# Binder edits against a JAB domain-containing protein

The target was a JAB domain-containing protein from unclassified Candidatus Bathyarchaeota.

Target sequence: MNKILIINQSVLDSILSYAKMAYPKESILILQGKTTKKSIEVNEVIIPPFATHGQGFSSFSPFMLPISFSIVGVAHSHPSGVLLPSTYDLNHVYGKFMIIVVYPFETEDNIAVFNKDGNQIQFEIADDT

Starting minibinder: SPEERDRMLAEFLRMLIEARMAQYRQSTDPEERAKLRKELESMAEMHNEVKPPGIPPIYLNFN

Folding the sequences together gives this model.
Amino acid sequence: MNKILIINQSVLDSILSYAKMAYPKESILILQGKTTKKSIEVNEVIIPPFATHGQGFSSFSPFMLPISFSIVGVAHSHPSGVLLPSTYDLNHVYGKFMIIVVYPFETEDNIAVFNKDGNQIQFEIADDT
Amino acid sequence: SPEERDRMLAEFLRMLIEARMAQYRQSTDPEERAKLRKELESMAEMHNEVKPPGIPPIYLNFN
Repeated sequence: MNKILIINQSVLDSILSYAKMAYPKESILILQGKTTKKSIEVNEVIIPPFATHGQGFSSFSPFMLPISFSIVGVAHSHPSGVLLPSTYDLNHVYGKFMIIVVYPFETEDNIAVFNKDGNQIQFEIADDT
Repeated sequence: SPEERDRMLAEFLRMLIEARMAQYRQSTDPEERAKLRKELESMAEMHNEVKPPGIPPIYLNFN
């Protein structure tokens, strides 16, 4: 890969925390970021409006998102604990990479990033807290 | 399920695309319009690549 993937600490914490809260159901987070010539930086998460565990529909207004908002990928959990993309996952990659998080959703050891070919790619953690 | 995940993501992208198109049509700033167009093209491509069967593709007109 020609770019360095950087995940902000706040994003990592959100991925783990939301996956733990959603367990045993699959968690899905939309990843916002910035792409430069040298790097992809993941700096915020969006909970899809239809993925909440509540019974009512949340009111989501896309006009509240800044124009600078850019989707760089999607994170989802595997409650099974399998830290590998399924065949289905590889055929439905949103963007250039996917993030998978697995039970017990405790540390970055429970997170891995995969490209569209299913190869694990390395990432750096940026302290933004 | 993965199919439900894809439906939710496709719906989210459609809502966002519609909102950004409205912003594009109202904007008179050439720099803002160029930025919006680039984001819209990226989102439509993403939607069309991952949409479930039975969901129509999104094609945008910026003219």

Every structure and binding effect described here was computed rather than measured.

## 1. Phe12→Ser

Modeled in the binder's first helix, Phe12→Ser appeared to leave binding about unchanged. The ring had rested against target Ile30, Ile46, Pro49 and Phe60, whereas serine reached only Pro48. New packing by binder Leu16, Glu39 and Met43 may have compensated. The starting design remained the incumbent, the best so far.

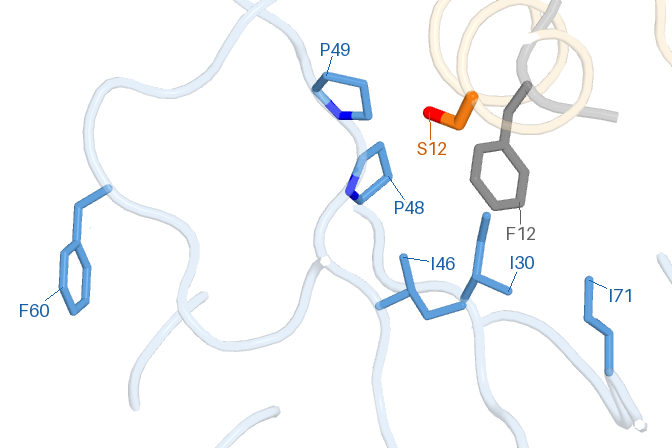
Phe12→Ser near target Ile30, Pro48 and Phe60, with the old side chain gray, the new one orange and target residues blue. Dashes in these pictures mark polar contacts in a single prediction; the description keeps to bonds found in a majority of the models.

## 2. Arg5→Glu, Phe12→Tyr

Under Arg5→Glu and Phe12→Tyr, both in the first helix, the predicted interface became weaker, and the incumbent stayed. No reliable placement emerged. Binder Arg5 had formed salt bridges with target Glu26 and Asp89, which glutamate might repel, while tyrosine brought a hydroxyl to a nonpolar patch. Either could have been responsible.

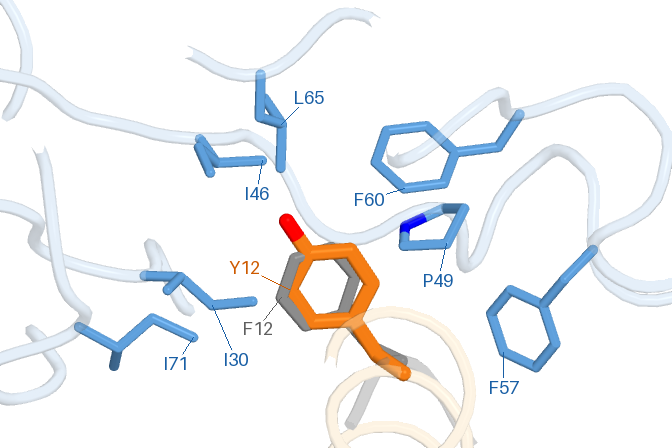
Phe12→Tyr among target Ile30, Ile46, Pro49 and Phe60.

## 3. Asp6→Arg, Leu9→Tyr, Glu11→Asn, Glu49→Val

The combination of Asp6→Arg, Leu9→Tyr, Glu11→Asn and Glu49→Val was predicted to weaken binding and was dropped. Its position on the target was uncertain. In the first helix, Asp6 had hydrogen-bonded to target Tyr88 and Tyr94, and Leu9 had nestled against target Ile30, Val74 and Tyr94. Lost hydrogen bonds or crowding by the new ring were plausible causes.

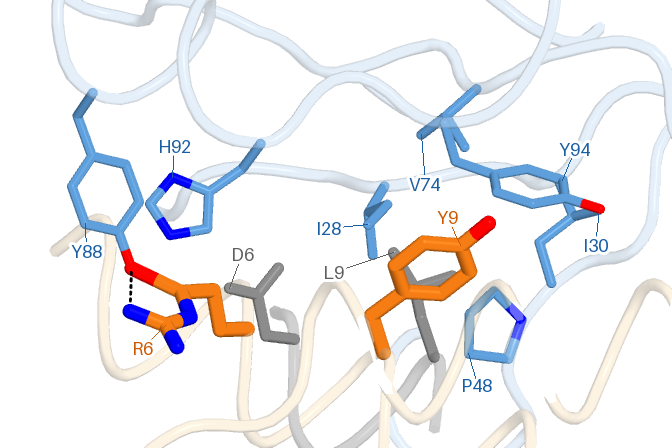
Leu9→Tyr and Asp6→Arg near target Ile30, Val74, Tyr88 and Tyr94.

## 4. Leu9→Lys, Phe12→Leu, Arg20→His, Leu36→Phe

Carrying Leu9→Lys, Phe12→Leu, Arg20→His and Leu36→Phe, the binder was impaired in predicted binding, so the incumbent held. The model found no dependable arrangement. Lysine may have put a charge into the hydrophobic site of binder Leu9, and histidine may have been too short to reproduce Arg20's hydrogen bonds to the backbone of target Leu65 and Pro66.

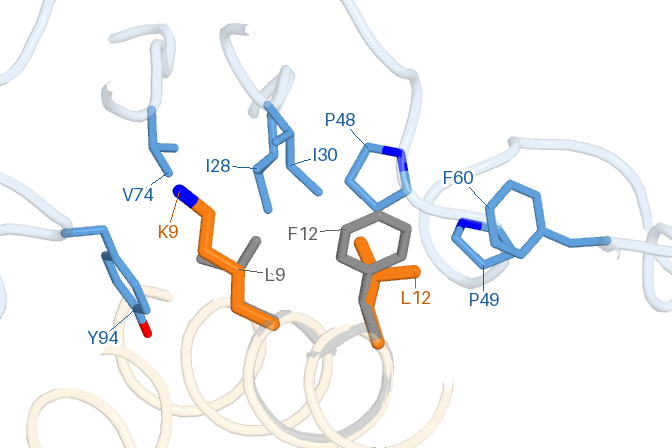
Phe12→Leu and Leu9→Lys, laid onto the earlier design's pose, near target Ile30, Phe60 and Val74.

## 5. Val50→Ala

For Val50→Ala, in the second helix, the prediction was better binding, and this candidate became the incumbent. Alanine kept valine's contacts with target His92 and Tyr94. Elsewhere, binder Glu3, Met15 and Met43 gained packing with target Tyr88, Phe60 and Ile71, respectively, suggesting that the smaller side chain let the helices settle more favorably.

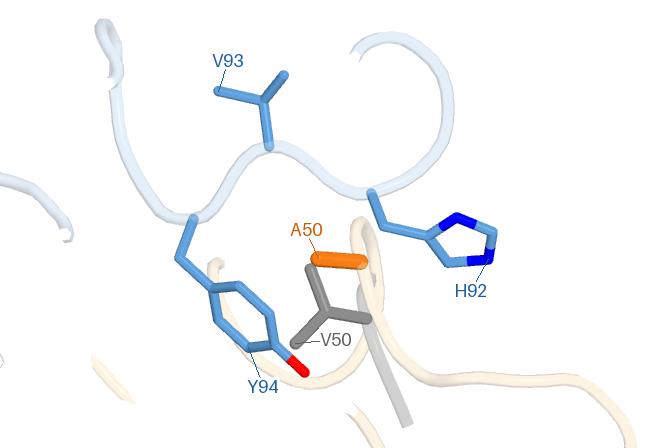
Val50→Ala beside target His92, Val93 and Tyr94.

## 6. Leu13→Pro, Arg20→Gln, Gln23→His, Ala50→Pro

Against the incumbent, the candidate with Leu13→Pro, Arg20→Gln, Gln23→His and Ala50→Pro lost heavily on predicted binding and was discarded. Its binding geometry was unresolved. Proline lacks a backbone amide hydrogen and could have distorted either helix where it met target Tyr94. Binder Arg20's hydrogen bonds to the target backbone were also at risk.

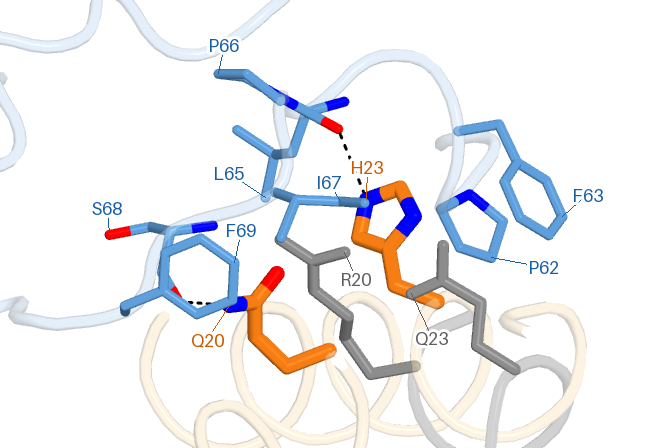
Arg20→Gln and Gln23→His near target Phe63, Leu65 and Pro66.

## 7. Ala50→Lys

Modeled alone, Ala50→Lys appeared to impair binding severely and was not kept. The complex could not be placed with confidence. Since valine had served here and alanine had served better, the spot against target His92 and Tyr94 probably had little tolerance for a long, charged side chain.

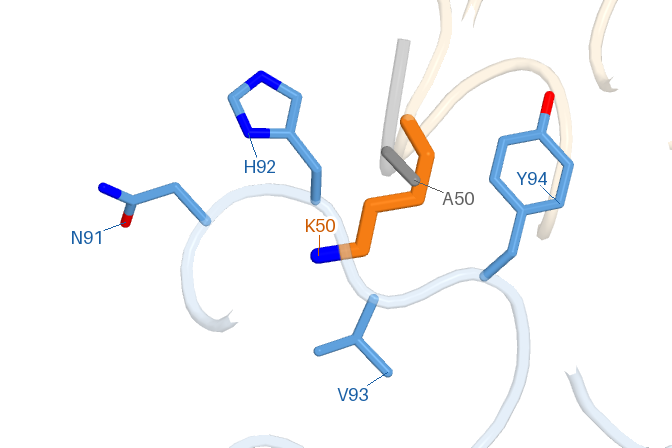
Ala50→Lys beside target His92 and Tyr94.

## 8. Glu3→Arg, Arg5→Ala, Leu16→Glu, Glu49→Pro

Under Glu3→Arg, Arg5→Ala, Leu16→Glu and Glu49→Pro, the computed interface became much weaker, leaving the incumbent in place. No trustworthy pose was obtained. The edits removed the side chains that paired binder Arg5 with target Glu26 and Asp89, and binder Glu49 with target Lys116. They also put a carboxylate where first-helix Leu16 had touched target Phe60 and Pro62, a potentially costly place to shed water.

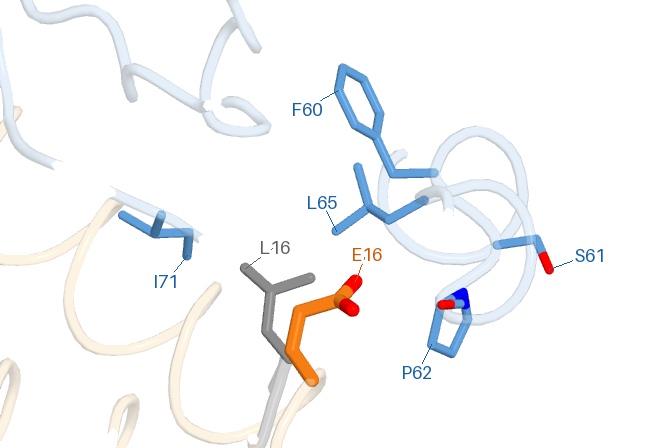
Leu16→Glu near target Phe60, Pro62 and Leu65.

## 9. Arg5→Gln, Ala10→Tyr

Arg5→Gln with Ala10→Tyr, both in the first helix, was predicted to leave binding about the same and was not adopted. Glutamine gave up the salt bridges but hydrogen-bonded to the backbone of target Glu26. Tyrosine lay against target Tyr94, which alanine had only grazed. The salt bridges thus seemed replaceable, at least in this combination.

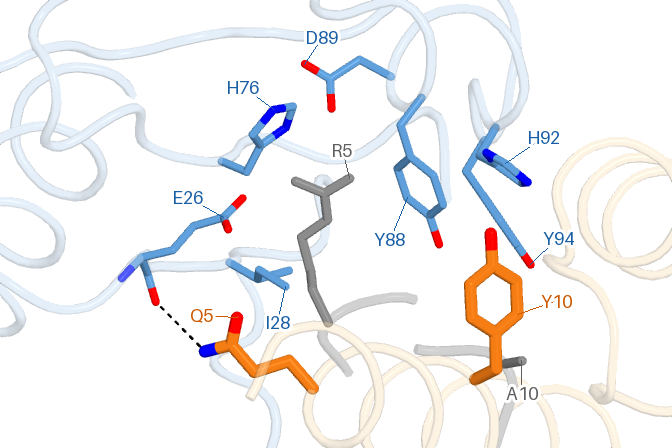
Arg5→Gln and Ala10→Tyr near target Glu26, Asp89 and Tyr94.

## 10. Glu49→Ile

Carrying Glu49→Ile in its second helix, the binder was predicted to bind less well, and the incumbent stayed. Glutamate had formed a salt bridge with target Lys116, while isoleucine merely brushed target Asn91 and Val93. A charge pair had apparently been traded for negligible packing.

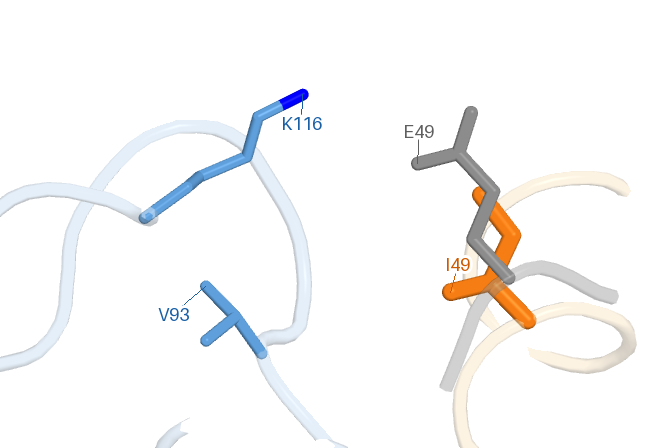
Glu49→Ile near target Val93 and Lys116.

## 11. Leu13→Arg

For Leu13→Arg, in the first helix, the computed verdict was far worse binding, and the edit was dropped. Leucine had leaned on target Tyr94, and with arginine the docking was uncertain. A partly buried charge, or disturbed packing within the binder, could explain the loss.

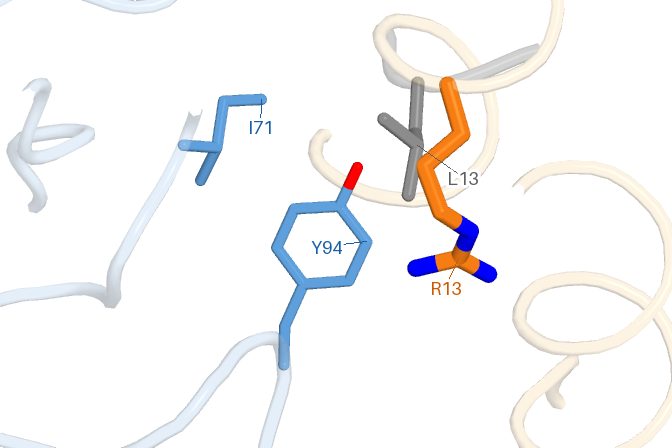
Leu13→Arg near target Ile71 and Tyr94.

## 12. Pro2→Asn, Glu3→Gln, Glu39→Lys, Met46→Phe

Against the incumbent, Pro2→Asn, Glu3→Gln, Glu39→Lys and Met46→Phe together lost on predicted binding and were set aside. Binder Asn2 gained a backbone hydrogen bond to target Tyr88, but Gln3 scarcely reached that ring. In the second helix, Lys39 hydrogen-bonded to the backbone of target Ser68, and Phe46 kept methionine's partners, target Ile71 and Gly95, while binder Met43 lost Ile71. These mixed changes did not clearly explain the result.

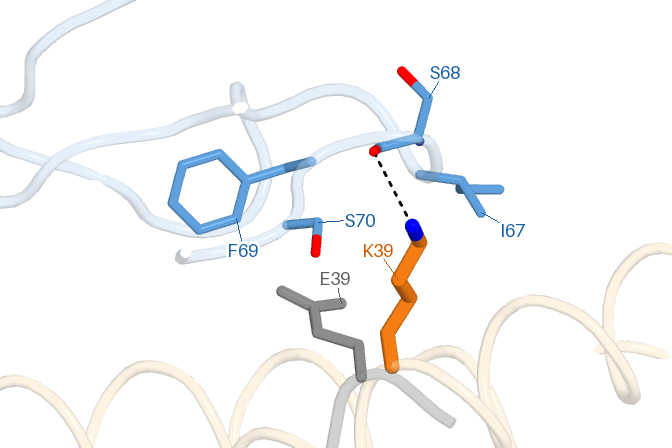
Glu39→Lys beside target Ile67, Ser68 and Phe69.

## 13. Glu3→Lys

Modeled near the start of the first helix, Glu3→Lys appeared to leave binding essentially unaffected, and the incumbent stayed. Both side chains lay against target Tyr88, suggesting that this contact depended little on the sign of the charge.

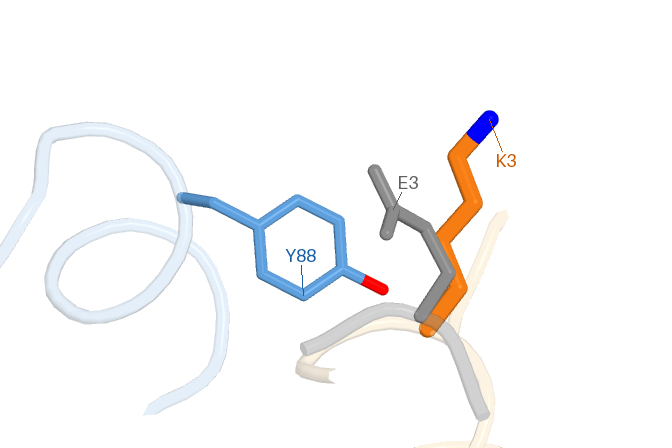
Glu3→Lys beside target Tyr88.

## 14. Pro2→Glu, Asp6→Tyr

Under Pro2→Glu and Asp6→Tyr, the predicted interface became much stronger, making this candidate the incumbent. Binder Asp6 had engaged only target Tyr88, whereas tyrosine fitted among Tyr88, His92 and Tyr94 and hydrogen-bonded to Asp89. Binder Glu2 kept proline's contact with Tyr88 and added a hydrogen bond to target Ser86, despite the like charge of nearby Asp89. Filling the aromatic cluster plausibly helped, though neither edit was tested alone.

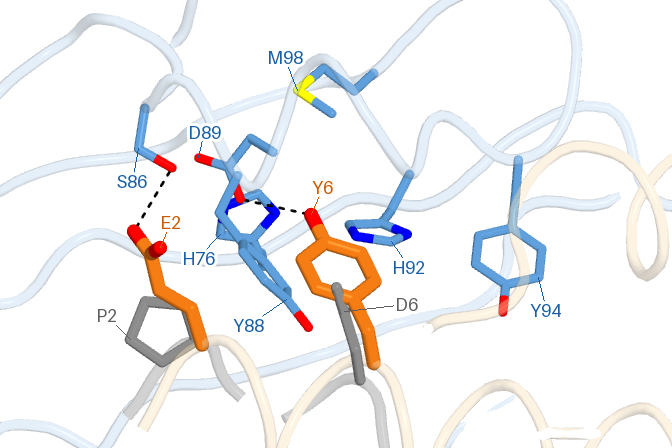
Asp6→Tyr and Pro2→Glu near target Ser86, Tyr88, Asp89, His92 and Tyr94.

## 15. Glu2→Ile, Leu9→Val, Glu39→Ile, Lys51→Tyr

Together, Glu2→Ile, Leu9→Val, Glu39→Ile and Lys51→Tyr were predicted to weaken binding greatly and were not retained. Binder Ile2 lost the hydrogen bond to target Ser86, the shorter Val9 no longer reached target Phe50, and binder Arg5 lost its salt bridges. Binder Ile39 shifted from target Phe69 to Ile67, and loop position 51 stayed peripheral. Several losses may have accumulated.

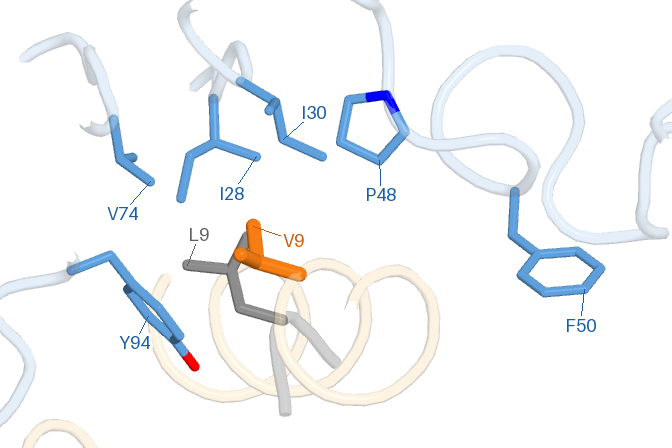
Leu9→Val among target Ile28, Ile30, Phe50 and Val74.

## 16. Arg5→Tyr, Glu11→Asp, Leu13→Val, Met46→Tyr

Carrying Arg5→Tyr, Glu11→Asp, Leu13→Val and Met46→Tyr, the binder fell behind the incumbent in predicted binding and was dropped. Binder Tyr5 exchanged the salt bridges for packing on target Glu26, Ile28 and Phe50. Binder Tyr46 reached target Tyr94, while binder Tyr6 lost it, and binder Arg20 lost its hydrogen bond to target Leu65. The added rings may have shifted the helices.

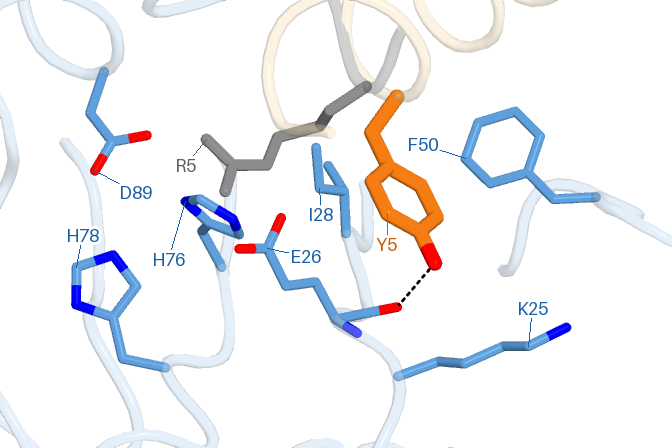
Arg5→Tyr near target Glu26, Ile28, Phe50 and Asp89.

## 17. Arg5→Met, Tyr6→Phe, Phe12→Ser, Leu16→Met

For Arg5→Met, Tyr6→Phe, Phe12→Ser and Leu16→Met, all in the first helix, the prediction was better binding, and the candidate became the incumbent. Binder Met5 lay along target Glu26, Ser27, Ile28 and His76 without salt bridges. Binder Phe6 lost the hydrogen bond to target Asp89 but stayed in the aromatic cluster and reached Ile28.

Binder Ser12 hydrogen-bonded to the backbone of target Phe50, while binder Met16 took over target Ile30, Ile46 and Pro49 from the departed ring. Phe12→Ser had only tied earlier, so the two edits may have been complementary, although their shares were not separated.

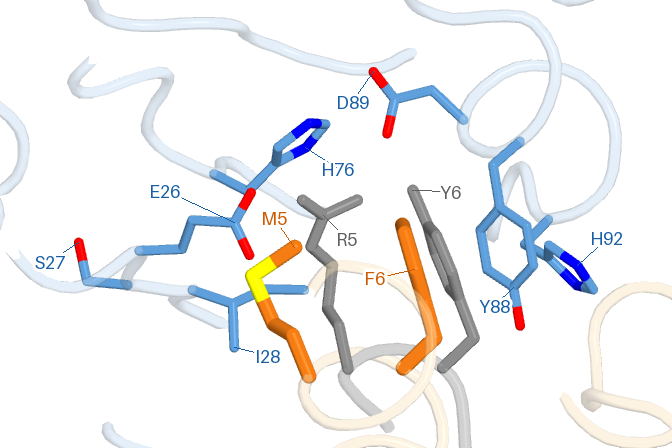
Tyr6→Phe and Arg5→Met near target Glu26, Ile28, His76, Tyr88 and His92.

## What the target wants from a binder

Candidate 17 was the best overall, with a confidently modeled interface and predicted binding far better than at the start. Its net edits were Pro2→Glu, Arg5→Met, Asp6→Phe, Phe12→Ser, Leu16→Met and Val50→Ala.

Final minibinder: SEEEMFRMLAESLRMMIEARMAQYRQSTDPEERAKLRKELESMAEMHNEAKPPGIPPIYLNFN

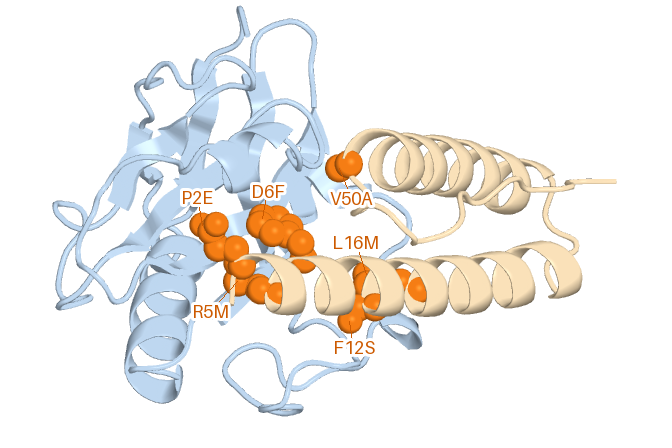
The whole final complex, with the target pale blue, the binder pale orange and side chains that differ from the start as orange spheres.

The predictions favored a largely nonpolar first helix. Its main anchors were an aromatic ring at binder position 6 among target Tyr88, His92 and Tyr94, and leucines at positions 9 and 13 against the target surface around Ile30, Val74 and Tyr94. The target's Ile30, Ile46 and Pro49 patch accepted either binder Phe12 or Met16 accompanied by Ser12. Binder position 5 accommodated arginine, glutamine or methionine, and position 3 either charge.

Toward the edges, the favored designs had binder Glu2 by target Ser86 and binder Arg20 by the target's Leu65 backbone. Their second helix offered methionines at 43 and 46 to target Ile71, an acid at 49 to target Lys116, and a small alanine at 50 to target His92 and Tyr94.

The predictions argued most directly against arginine at binder position 13, lysine at 50 and isoleucine at 49. Charges at 9 or 16 and new prolines within the helices also looked unfavorable, but were tried only alongside other edits.